The nanobody covers a largely helical surface of a HicA-family addiction module toxin from the Parcubacteria group, where hydrophobic side chains lie among charged and polar ones. All structures and binding effects here are predicted by computation, not measured in a laboratory.

Target: MSPKQKLLNARELTSLAKQVGFVLSRQKGSHMIFYHATGTRLTIPDHGSKPLHPKIVKRILKDIDDATTP

Starting nanobody: QVQLQESGGGLVQPGGSLRLSCAASGLRFSAAAMGWFRQAPGKEREFVAMIIEILNLIDYADSVKGRFTISRDNGKNTVYLQMDSLKPEDTAVYYCAANDVPPYDYDDPESYKSWGQGTQVTVSS

Modelled complex:
């Protein structure tokens, strides 16, 4: 694992998502389902403070960015 | 229309200090990532430091750890880079960069959408 690799958890990603306008819609098992006013859906695995897999973090950050890009 | 304006560059002797500032306007979210990159003549732009205030996340390039400190002014979109124990190899144009949403690869210049004009730092032996 690269020493510069970002390790984020569900709580941190939820905080970022809410800051840019995502709203929690429902919980589906261990997954939180969010929607943005633009209609974009975002799913975050709810592992609390446990770090998420890097590929999942990268996808979620990209989805948040895409939803807010004009 | 994010705008970034750097200041504080200059000429300094080895072992000296400089403090760079980057004033940002047009950022839409307090979750923004802000950072510093530098480019020496003949080299690619390289990561120096970044801050995501809402996550209390700060990271540095290995070459500057312990010598440089990034900080952000509370309630303002101004980021600082305190550079201590400067060496000739720190000579470069320093650029401020920002994203409204933190990129996963925050140490990659291609991840950032907004850039300042750059400020020259010269450490002469």
């Amino acid at each position: 694992m690269s020493p510069k690799q970002k390790l984020l958890n569900a709580r941190e990603l939820t905080s970022l998502a809410k800051q840019v306008g995502f709203v929690l819609s429902r919980q589906k098992g261990s997954h939180m389902i969010f929607y943005h006013a633009t209609g974009t859906r975002l799913t975050i695995p709810d592992h609390g403070s446990k770090p998420l897999h890097p590929k999942i973090v990268k996808r979620i950050l990209k989805d948040i960015d895409d939803a807010t890009t004009p | 229309q994010v705008q970034l304006q750097e200041s504080g560059g200059g000429l300094v002797q080895p072992g000296g200090s400089l403090r760079l500032s980057c004033a940002a306007s047009g950022l839409r979210f307090s979750a923004a990532a802000m950072g510093w990159f530098r480019q020496a003549p003949g080299k690619e732009r390289e990561f120096v430091a970044m801050i995501i205030e809402i996550l209390n996340l700060i990271d540095y390039a290995d070459s500057v750890k312990g010598r440089f400190t990034i900080s952000r002014d509370n309630g303002k979109n101004t980021v600082y880079l305190q550079m201590d124990s400067l060496k000739p190899e720190d000579t470069a144009v320093y650029y401020c960069a920002a994203n409204d949403v933190p990129p996963y690869d925050y140490d990659d210049p291609e991840s950032y959408k907004s850039w300042g004009q750059g400020t020259q730092v010269t450490v002469s032996s």

Numbering runs sequentially along each chain, not by an antibody scheme. Each design mutates the template, the best nanobody so far. The binder's loops are CDR1, CDR2 and CDR3.

Q: Tighter or looser predicted binding after Phe29→Tyr, Ile52→Thr, Asp59→Trp and Tyr106→Arg? In CDR1, Phe29 packs on target Val20 and Thr68. In CDR2, Ile52 grazes target Lys6 and Asp59 grazes target Lys4. In CDR3, Tyr106 rests on target Lys6 and hydrogen-bonds to the Lys4 backbone.

A: Far looser, by prediction, and no reliable pose emerges. Arginine beside two target lysines may be repelled, though any of the mutations could contribute.

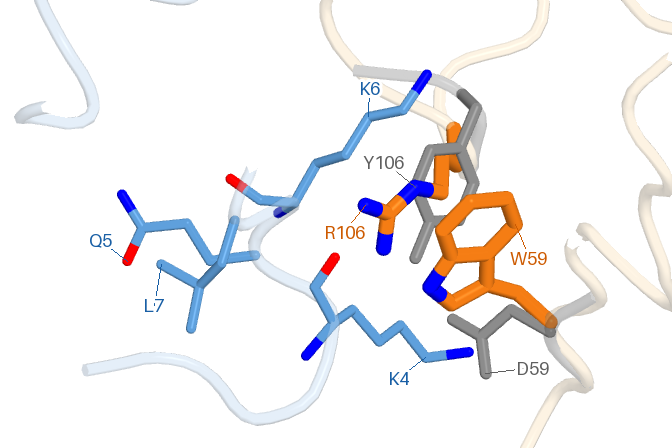
Tyr106→Arg and Asp59→Trp overlaid on the template's pose near target Lys4 and Lys6, with old side chains gray, new ones orange and target residues blue. Throughout, dashed lines are the polar contacts of just the one model drawn; a bond that most other predictions lack is treated as absent in the text.

Q: Is modelled binding lost with Asp100→Pro, Tyr104→Phe, Tyr106→Trp and Glu110→Ser, all in CDR3? Asp100 and Glu110 have no steady contact. Tyr104 hydrogen-bonds to target Gln5 and packs on Gln5, Lys6, Pro54, Val57, Lys58 and Leu61, while Tyr106 meets target Lys4 and Lys6.

A: No, a gain is predicted, and this becomes the template. Pro100 packs on target Thr68, Phe104 keeps the patch from target Pro54 to Leu61, and Trp106 lies on target Gln5 and Lys6. Ser110 stays free. Added nonpolar packing and a stiffer loop may outweigh the lost hydrogen bonds, but no mutation can be singled out.

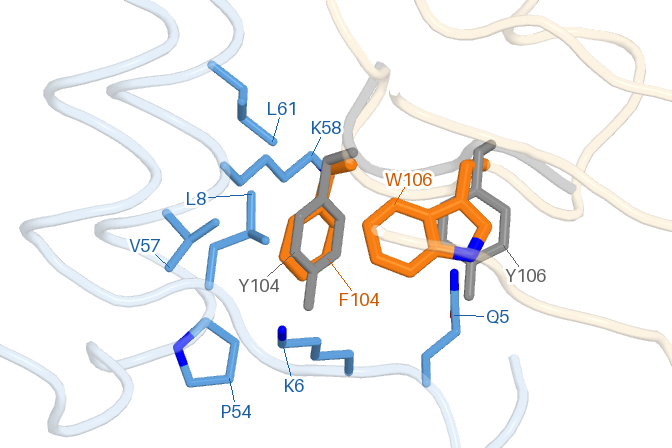
Tyr104→Phe and Tyr106→Trp with target Gln5, Lys6, Val57 and Leu61.

Q: Are Arg28→Asn, Ser30→Asn and Met34→Ile in CDR1, with Asn99→Arg in CDR3, predicted to leave the target bound more firmly than the template does? Arg28 and Met34 lack steady contacts, Ser30 hydrogen-bonds to target Gln19, and Asn99 brushes target Asp65.

A: No, about as firmly in the model, so the template stays. Asn28 hydrogen-bonds to target Gln19, which Asn30 only skims, and Arg99 forms a salt bridge with target Asp65. Binder Phe29 loses its packing, so gains and losses may cancel.

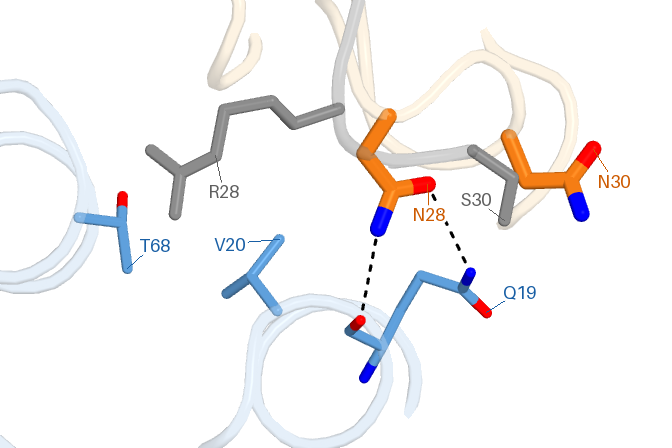
Arg28→Asn and Ser30→Asn near target Gln19 and Val20.

Q: True or false: Ala31→Ile in CDR1 and Ile54→Phe in CDR2 weaken computed binding. Ala31 touches target Leu16 and Gln19, and Ile54 touches target Gln19.

A: False; predicted binding barely shifts, and the template is unchanged. Both larger side chains pack on target Leu16, and Phe54 reaches target Ser15. They suit a hydrophobic spot, but binder Phe29 again loses contact, perhaps offsetting the benefit.

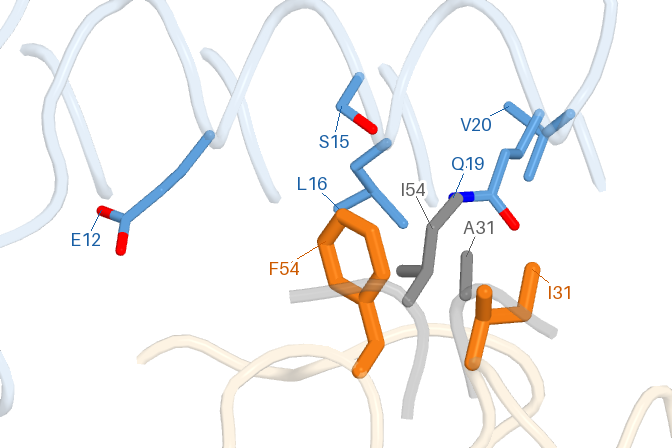
Ile54→Phe and Ala31→Ile beside target Ser15, Leu16 and Gln19.

Q: Tighter or looser predicted binding after Arg28→Lys, Ile52→Val, Leu57→Phe and Phe104→Met? Arg28 has no steady partner, Ile52 grazes target Leu16, Leu57 in CDR2 packs on target Lys6, and Phe104 covers target Pro54, Val57, Lys58 and Leu61.

A: Much looser, the model says. Lys28 and Val52 make little or no contact, and Phe57 stays on target Lys6. Met104 keeps most of the patch but misses target Pro54. A flexible chain may fill this site less well than a ring, although it is not tested alone.

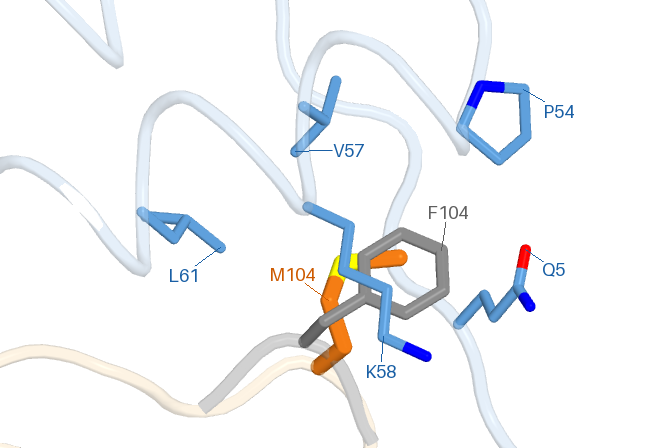
Phe104→Met against target Pro54, Val57, Lys58 and Leu61.

Q: Is modelled binding lost with Ile54→Thr, Phe104→Met, Trp106→Thr and Lys113→His? Ile54 packs on target Gln19, Phe104 on the target's Leu61 patch, and Trp106 on target Gln5 and Lys6. Lys113 in CDR3 pairs with target Asp65.

A: Yes, predicted binding declines steeply, with no dependable placement. Removing two large rings and replacing a positive charge with mostly neutral histidine probably weakens several footholds together.

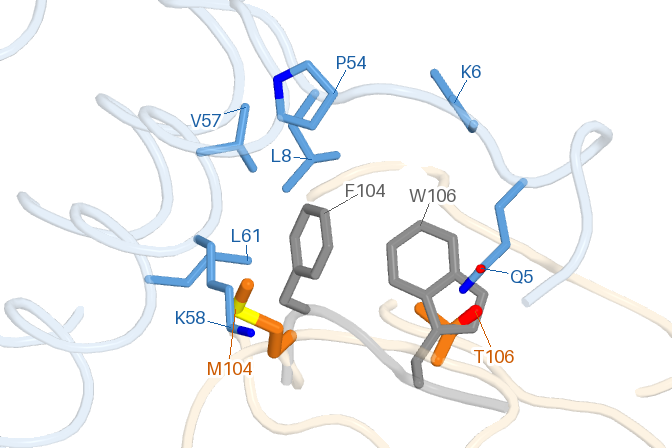
Phe104→Met and Trp106→Thr superimposed on the template's pose near target Gln5, Lys6 and Leu61.

Q: Is the target expected to be held more firmly with Ala31→Val, Val101→Pro, Phe104→Tyr and Trp106→Tyr? Ala31 meets target Leu16 and Gln19, and Val101 in CDR3 packs on target Ile64 and Asp65. Phe104 covers the target's Leu61 patch, and Trp106 lies on target Gln5 and Lys6.

A: No, far less firmly by prediction. Yet Val31 adds target Val20, Pro101 keeps valine's partners, Tyr104 retains most of the patch, and Tyr106 regains its hydrogen bond to target Lys4. The contacts do not explain so large a drop; consecutive prolines at binder positions 100 to 102 may strain the loop.

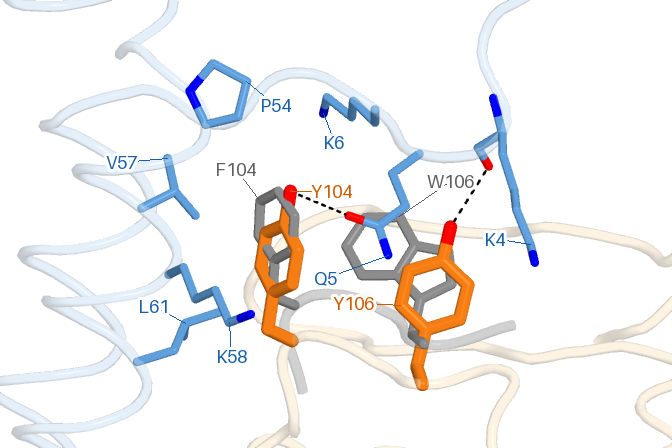
Phe104→Tyr and Trp106→Tyr with target Lys4, Gln5, Val57 and Leu61.

Q: True or false: Ser30→Leu, Phe104→Trp, Asp105→Phe and Trp106→Asn are predicted to make a weaker binder. Ser30 hydrogen-bonds to target Gln19, Phe104 sits on the target's Leu61 patch, Asp105 in CDR3 skims target Gln5, and Trp106 packs on target Gln5 and Lys6.

A: True, it is predicted to be much weaker, and its pose is uncertain. Tryptophan may crowd the patch, while losing Asp105 removes a negative charge near a lysine-rich surface. The causes cannot be separated.

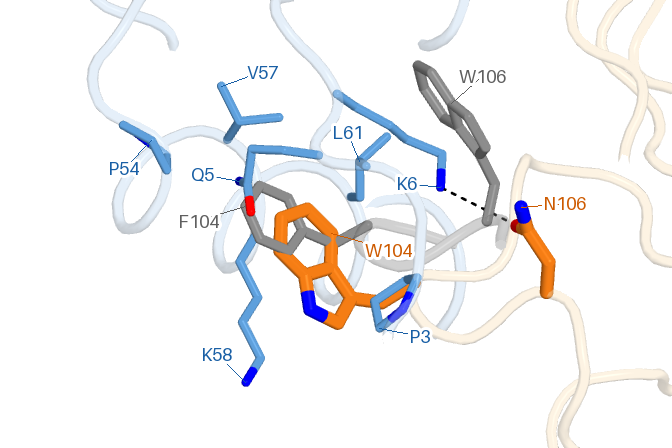
Phe104→Trp and Trp106→Asn near target Gln5, Lys6, Lys58 and Leu61.

Q: Tighter or looser computed binding after Ala31→Val, Leu57→Ile and Phe104→Tyr? Ala31 touches target Leu16 and Gln19, Leu57 touches target Lys6, and Phe104 covers target Pro54, Val57, Lys58 and Leu61.

A: Neither, really, in the prediction, so the template stands. Val31 moves to target Val20, Ile57 keeps target Lys6, and Tyr104 holds the patch except for Pro54. Val31 and Tyr104 thus seem tolerable, which points to Pro101 or Tyr106 in the earlier design that shared them.

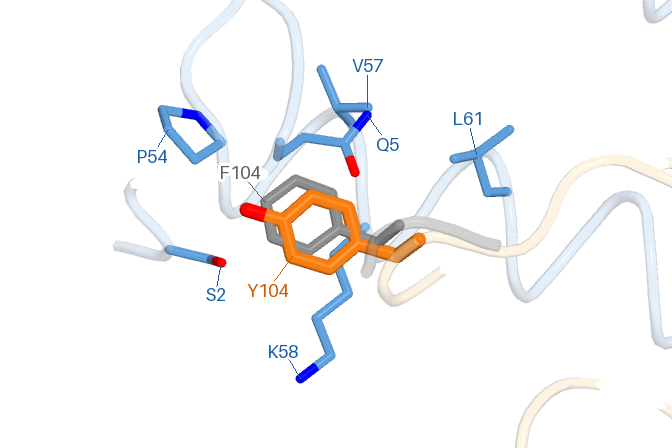
Phe104→Tyr beside target Pro54, Val57, Lys58 and Leu61.

Q: Is modelled binding lost with Ala31→Ile, Ile52→Thr and Ile54→Phe? Ala31 packs on target Leu16 and Gln19, Ile52 grazes target Leu16, and Ile54 rests on target Gln19.

A: No, predicted binding improves, and all three mutations enter the template. Ile31 packs on target Leu16 and Gln19, Phe54 packs on target Glu12 and Leu16, and binder Asn99 gains a hydrogen bond to target Asp65. Ile31 and Phe54 alone gave no gain, so Thr52 makes the difference in this setting. It has no steady target contact, and may instead help the larger side chains settle.

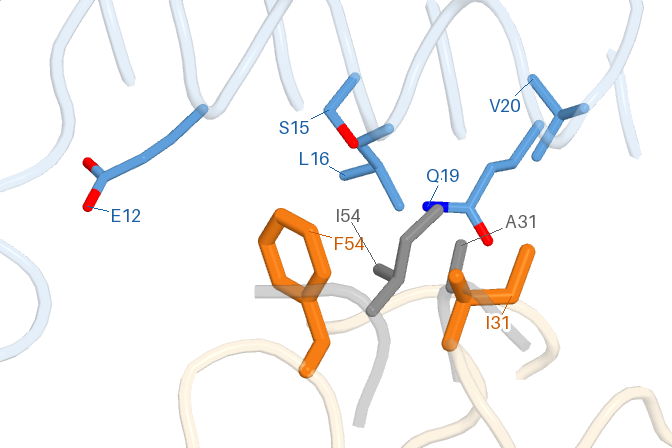
Ala31→Ile and Ile54→Phe around target Glu12, Leu16 and Gln19.

Q: Are Asp59→Ser, Asn99→Ile and Pro102→Ile predicted to leave the target bound more firmly? Asp59 brushes target Ser2, Asn99 hydrogen-bonds to target Asp65, and Pro102 in CDR3 packs on target Leu16.

A: No, the computed hold is far less firm, and no trustworthy pose is found. Isoleucine cannot replace asparagine's side-chain hydrogen bond, and removing proline may loosen the loop.

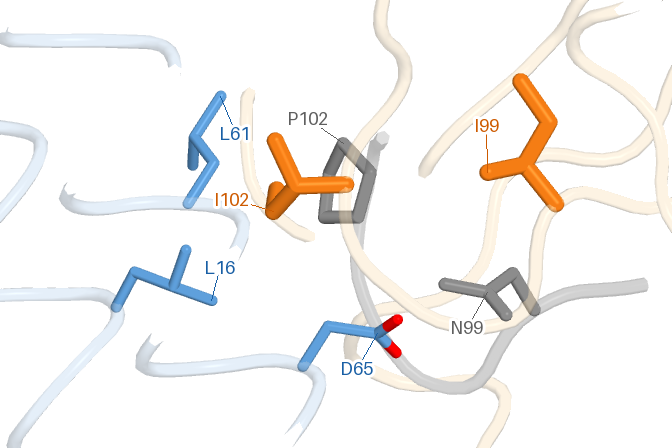
Pro102→Ile and Asn99→Ile near target Leu16, Leu61 and Asp65.

Q: True or false: Ser30→Arg and Leu55→Arg weaken computed binding. Ser30 now only grazes target Gln19, while Leu55 in CDR2 packs on target Leu8 and Glu12.

A: False, predicted binding strengthens, making this the template. Arg55 keeps both partners and adds a salt bridge with target Glu12, while Arg30 has no steady contact. The pose shifts, returning binder Phe29 to target Val20 and Thr68 and bringing binder Phe54 onto target Leu8. Arg55's long stem and charged tip plausibly suit this mixed site, though Arg30 may also contribute.

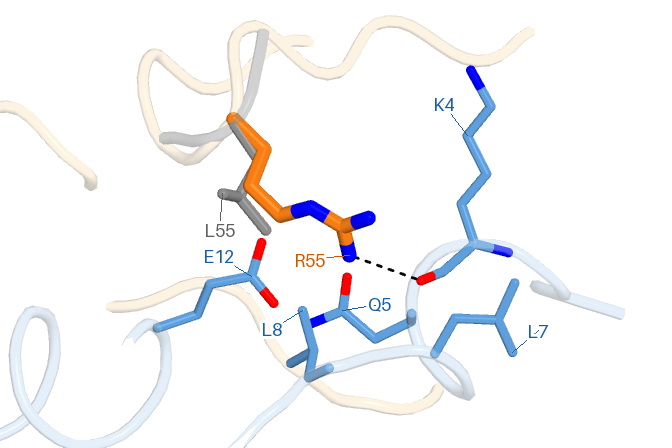
Leu55→Arg with target Leu8 and Glu12.

Q: Tighter or looser modelled binding after Ile31→Leu, Arg55→Tyr and Val101→Tyr? Ile31 packs on target Leu16 and Gln19, Arg55 on target Leu8 and its charge partner Glu12, and Val101 on target Ile64 and Asp65.

A: Far looser by prediction, without a convincing pose. Tyr55 cannot form the salt bridge, and Tyr101 may be too bulky for valine's place.

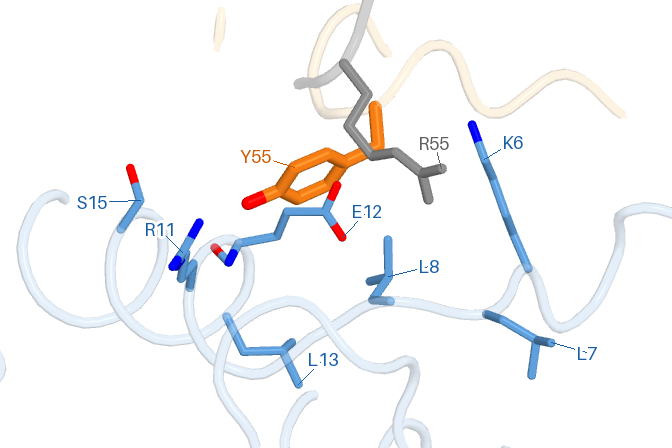
Arg55→Tyr near target Leu8, Arg11 and Glu12.

Q: Is computed binding lost with Phe29→His and Ile31→Gln? Phe29 packs on target Val20 and Thr68, and Ile31 on target Leu16 and Gln19.

A: Yes, predicted binding declines. His29 keeps target Val20 but loses Thr68. Gln31 retains its packing and adds hydrogen bonds to target Ser15 and, through its backbone, Gln19. These bonds may not repay the cost of burying polar groups against hydrophobic side chains.

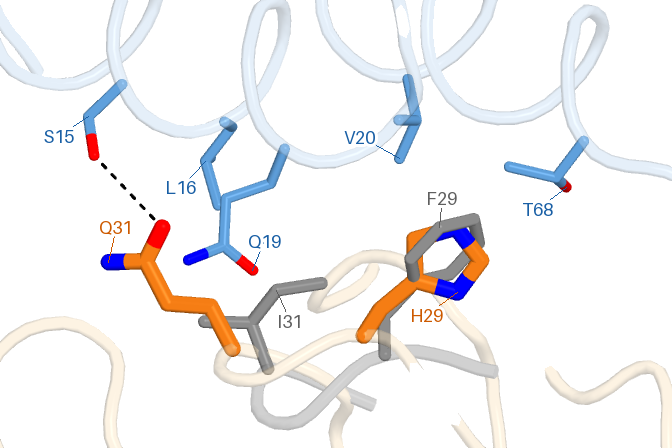
Ile31→Gln and Phe29→His beside target Ser15, Leu16, Gln19 and Val20.

Q: Is the target expected to be held more firmly with Phe29→Gly, Ile31→Met, Phe54→Leu and Pro102→Arg? Phe29 meets target Val20 and Thr68, Ile31 meets target Leu16 and Gln19, and Phe54 meets target Leu8 and Leu16. Pro102 skims target Leu16 and Leu61.

A: No, much less firmly in the model, which cannot place the binder with confidence. Two rings disappear and a charge arrives beside target leucines, probably undermining the hydrophobic contact.

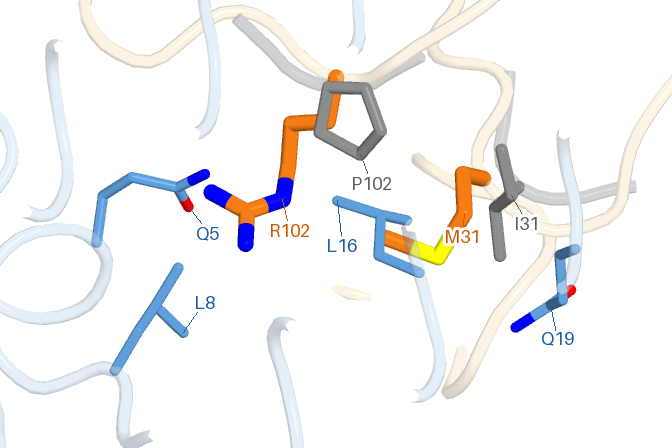
Pro102→Arg and Ile31→Met laid onto the template's pose near target Leu8, Leu16 and Gln19.

Q: True or false: Phe54→Val, Leu57→Ile and Lys113→Ile are expected to make a weaker binder. Phe54 packs on target Leu8 and Leu16, Leu57 grazes target Gln5, and Lys113 forms a salt bridge with target Asp65.

A: True, far weaker by prediction, with the pose unresolved. Ile57 was tolerated earlier, so the likelier causes are valine's shorter reach and the removal of Lys113's charge.

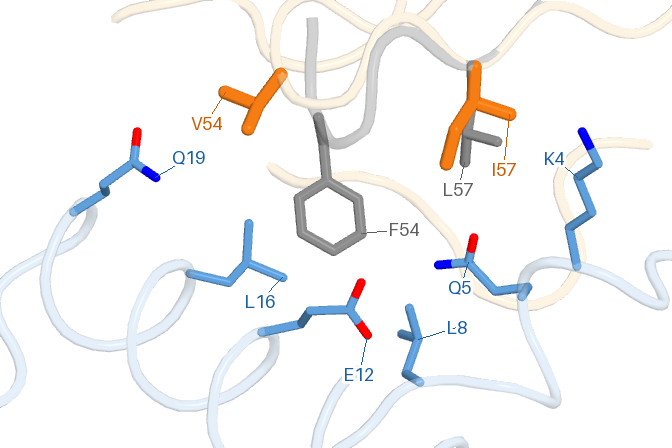
Phe54→Val and Leu57→Ile overlaid on the template's pose near target Gln5, Leu8 and Leu16.

The best design overall carries Ser30→Arg, Ala31→Ile, Ile52→Thr, Ile54→Phe, Leu55→Arg, Asp100→Pro, Tyr104→Phe, Tyr106→Trp and Glu110→Ser. It is predicted to bind far better than the start, with a confidently modelled interface.

Its sequence: QVQLQESGGGLVQPGGSLRLSCAASGLRFRIAAMGWFRQAPGKEREFVAMITEFRNLIDYADSVKGRFTISRDNGKNTVYLQMDSLKPEDTAVYYCAANPVPPFDWDDPSSYKSWGQGTQVTVSS

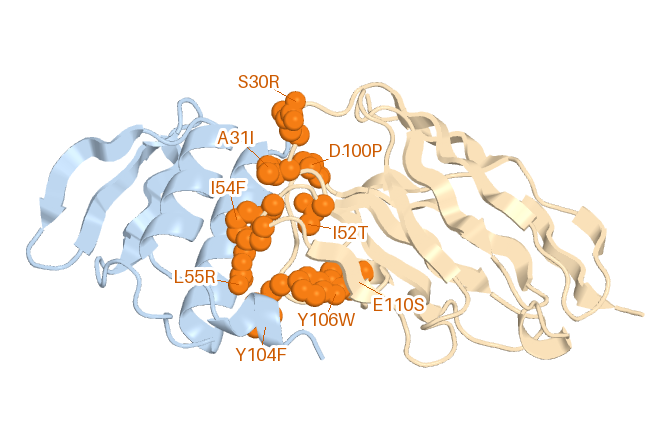
The final complex, with target pale blue, binder pale orange and side chains that differ from the start as orange spheres.

On this target, the predictions favor hydrophobic packing flanked by matched charges. Binder position 104 suits phenylalanine or tyrosine over target Val57, Lys58 and Leu61, with Trp106 nearby on target Gln5. Binder Ile31 and Phe54, supported by Thr52, cover target Leu16. Binder Phe29 and Pro100 meet target Thr68, and compact Val101 meets target Ile64. Among polar contacts, binder Arg55 pairs with target Glu12, binder Asp105 with target Lys58, and binder Lys113 and Asn99 with target Asp65.

The predictions disfavor designs that put polar groups at binder positions 29 and 31, give up the aromatic ring at 104 or 106, or replace Val101, Pro102 or Lys113. These warnings come from combined mutations, so each is tentative. Extra hydrogen bonds or salt bridges do not by themselves ensure a predicted gain.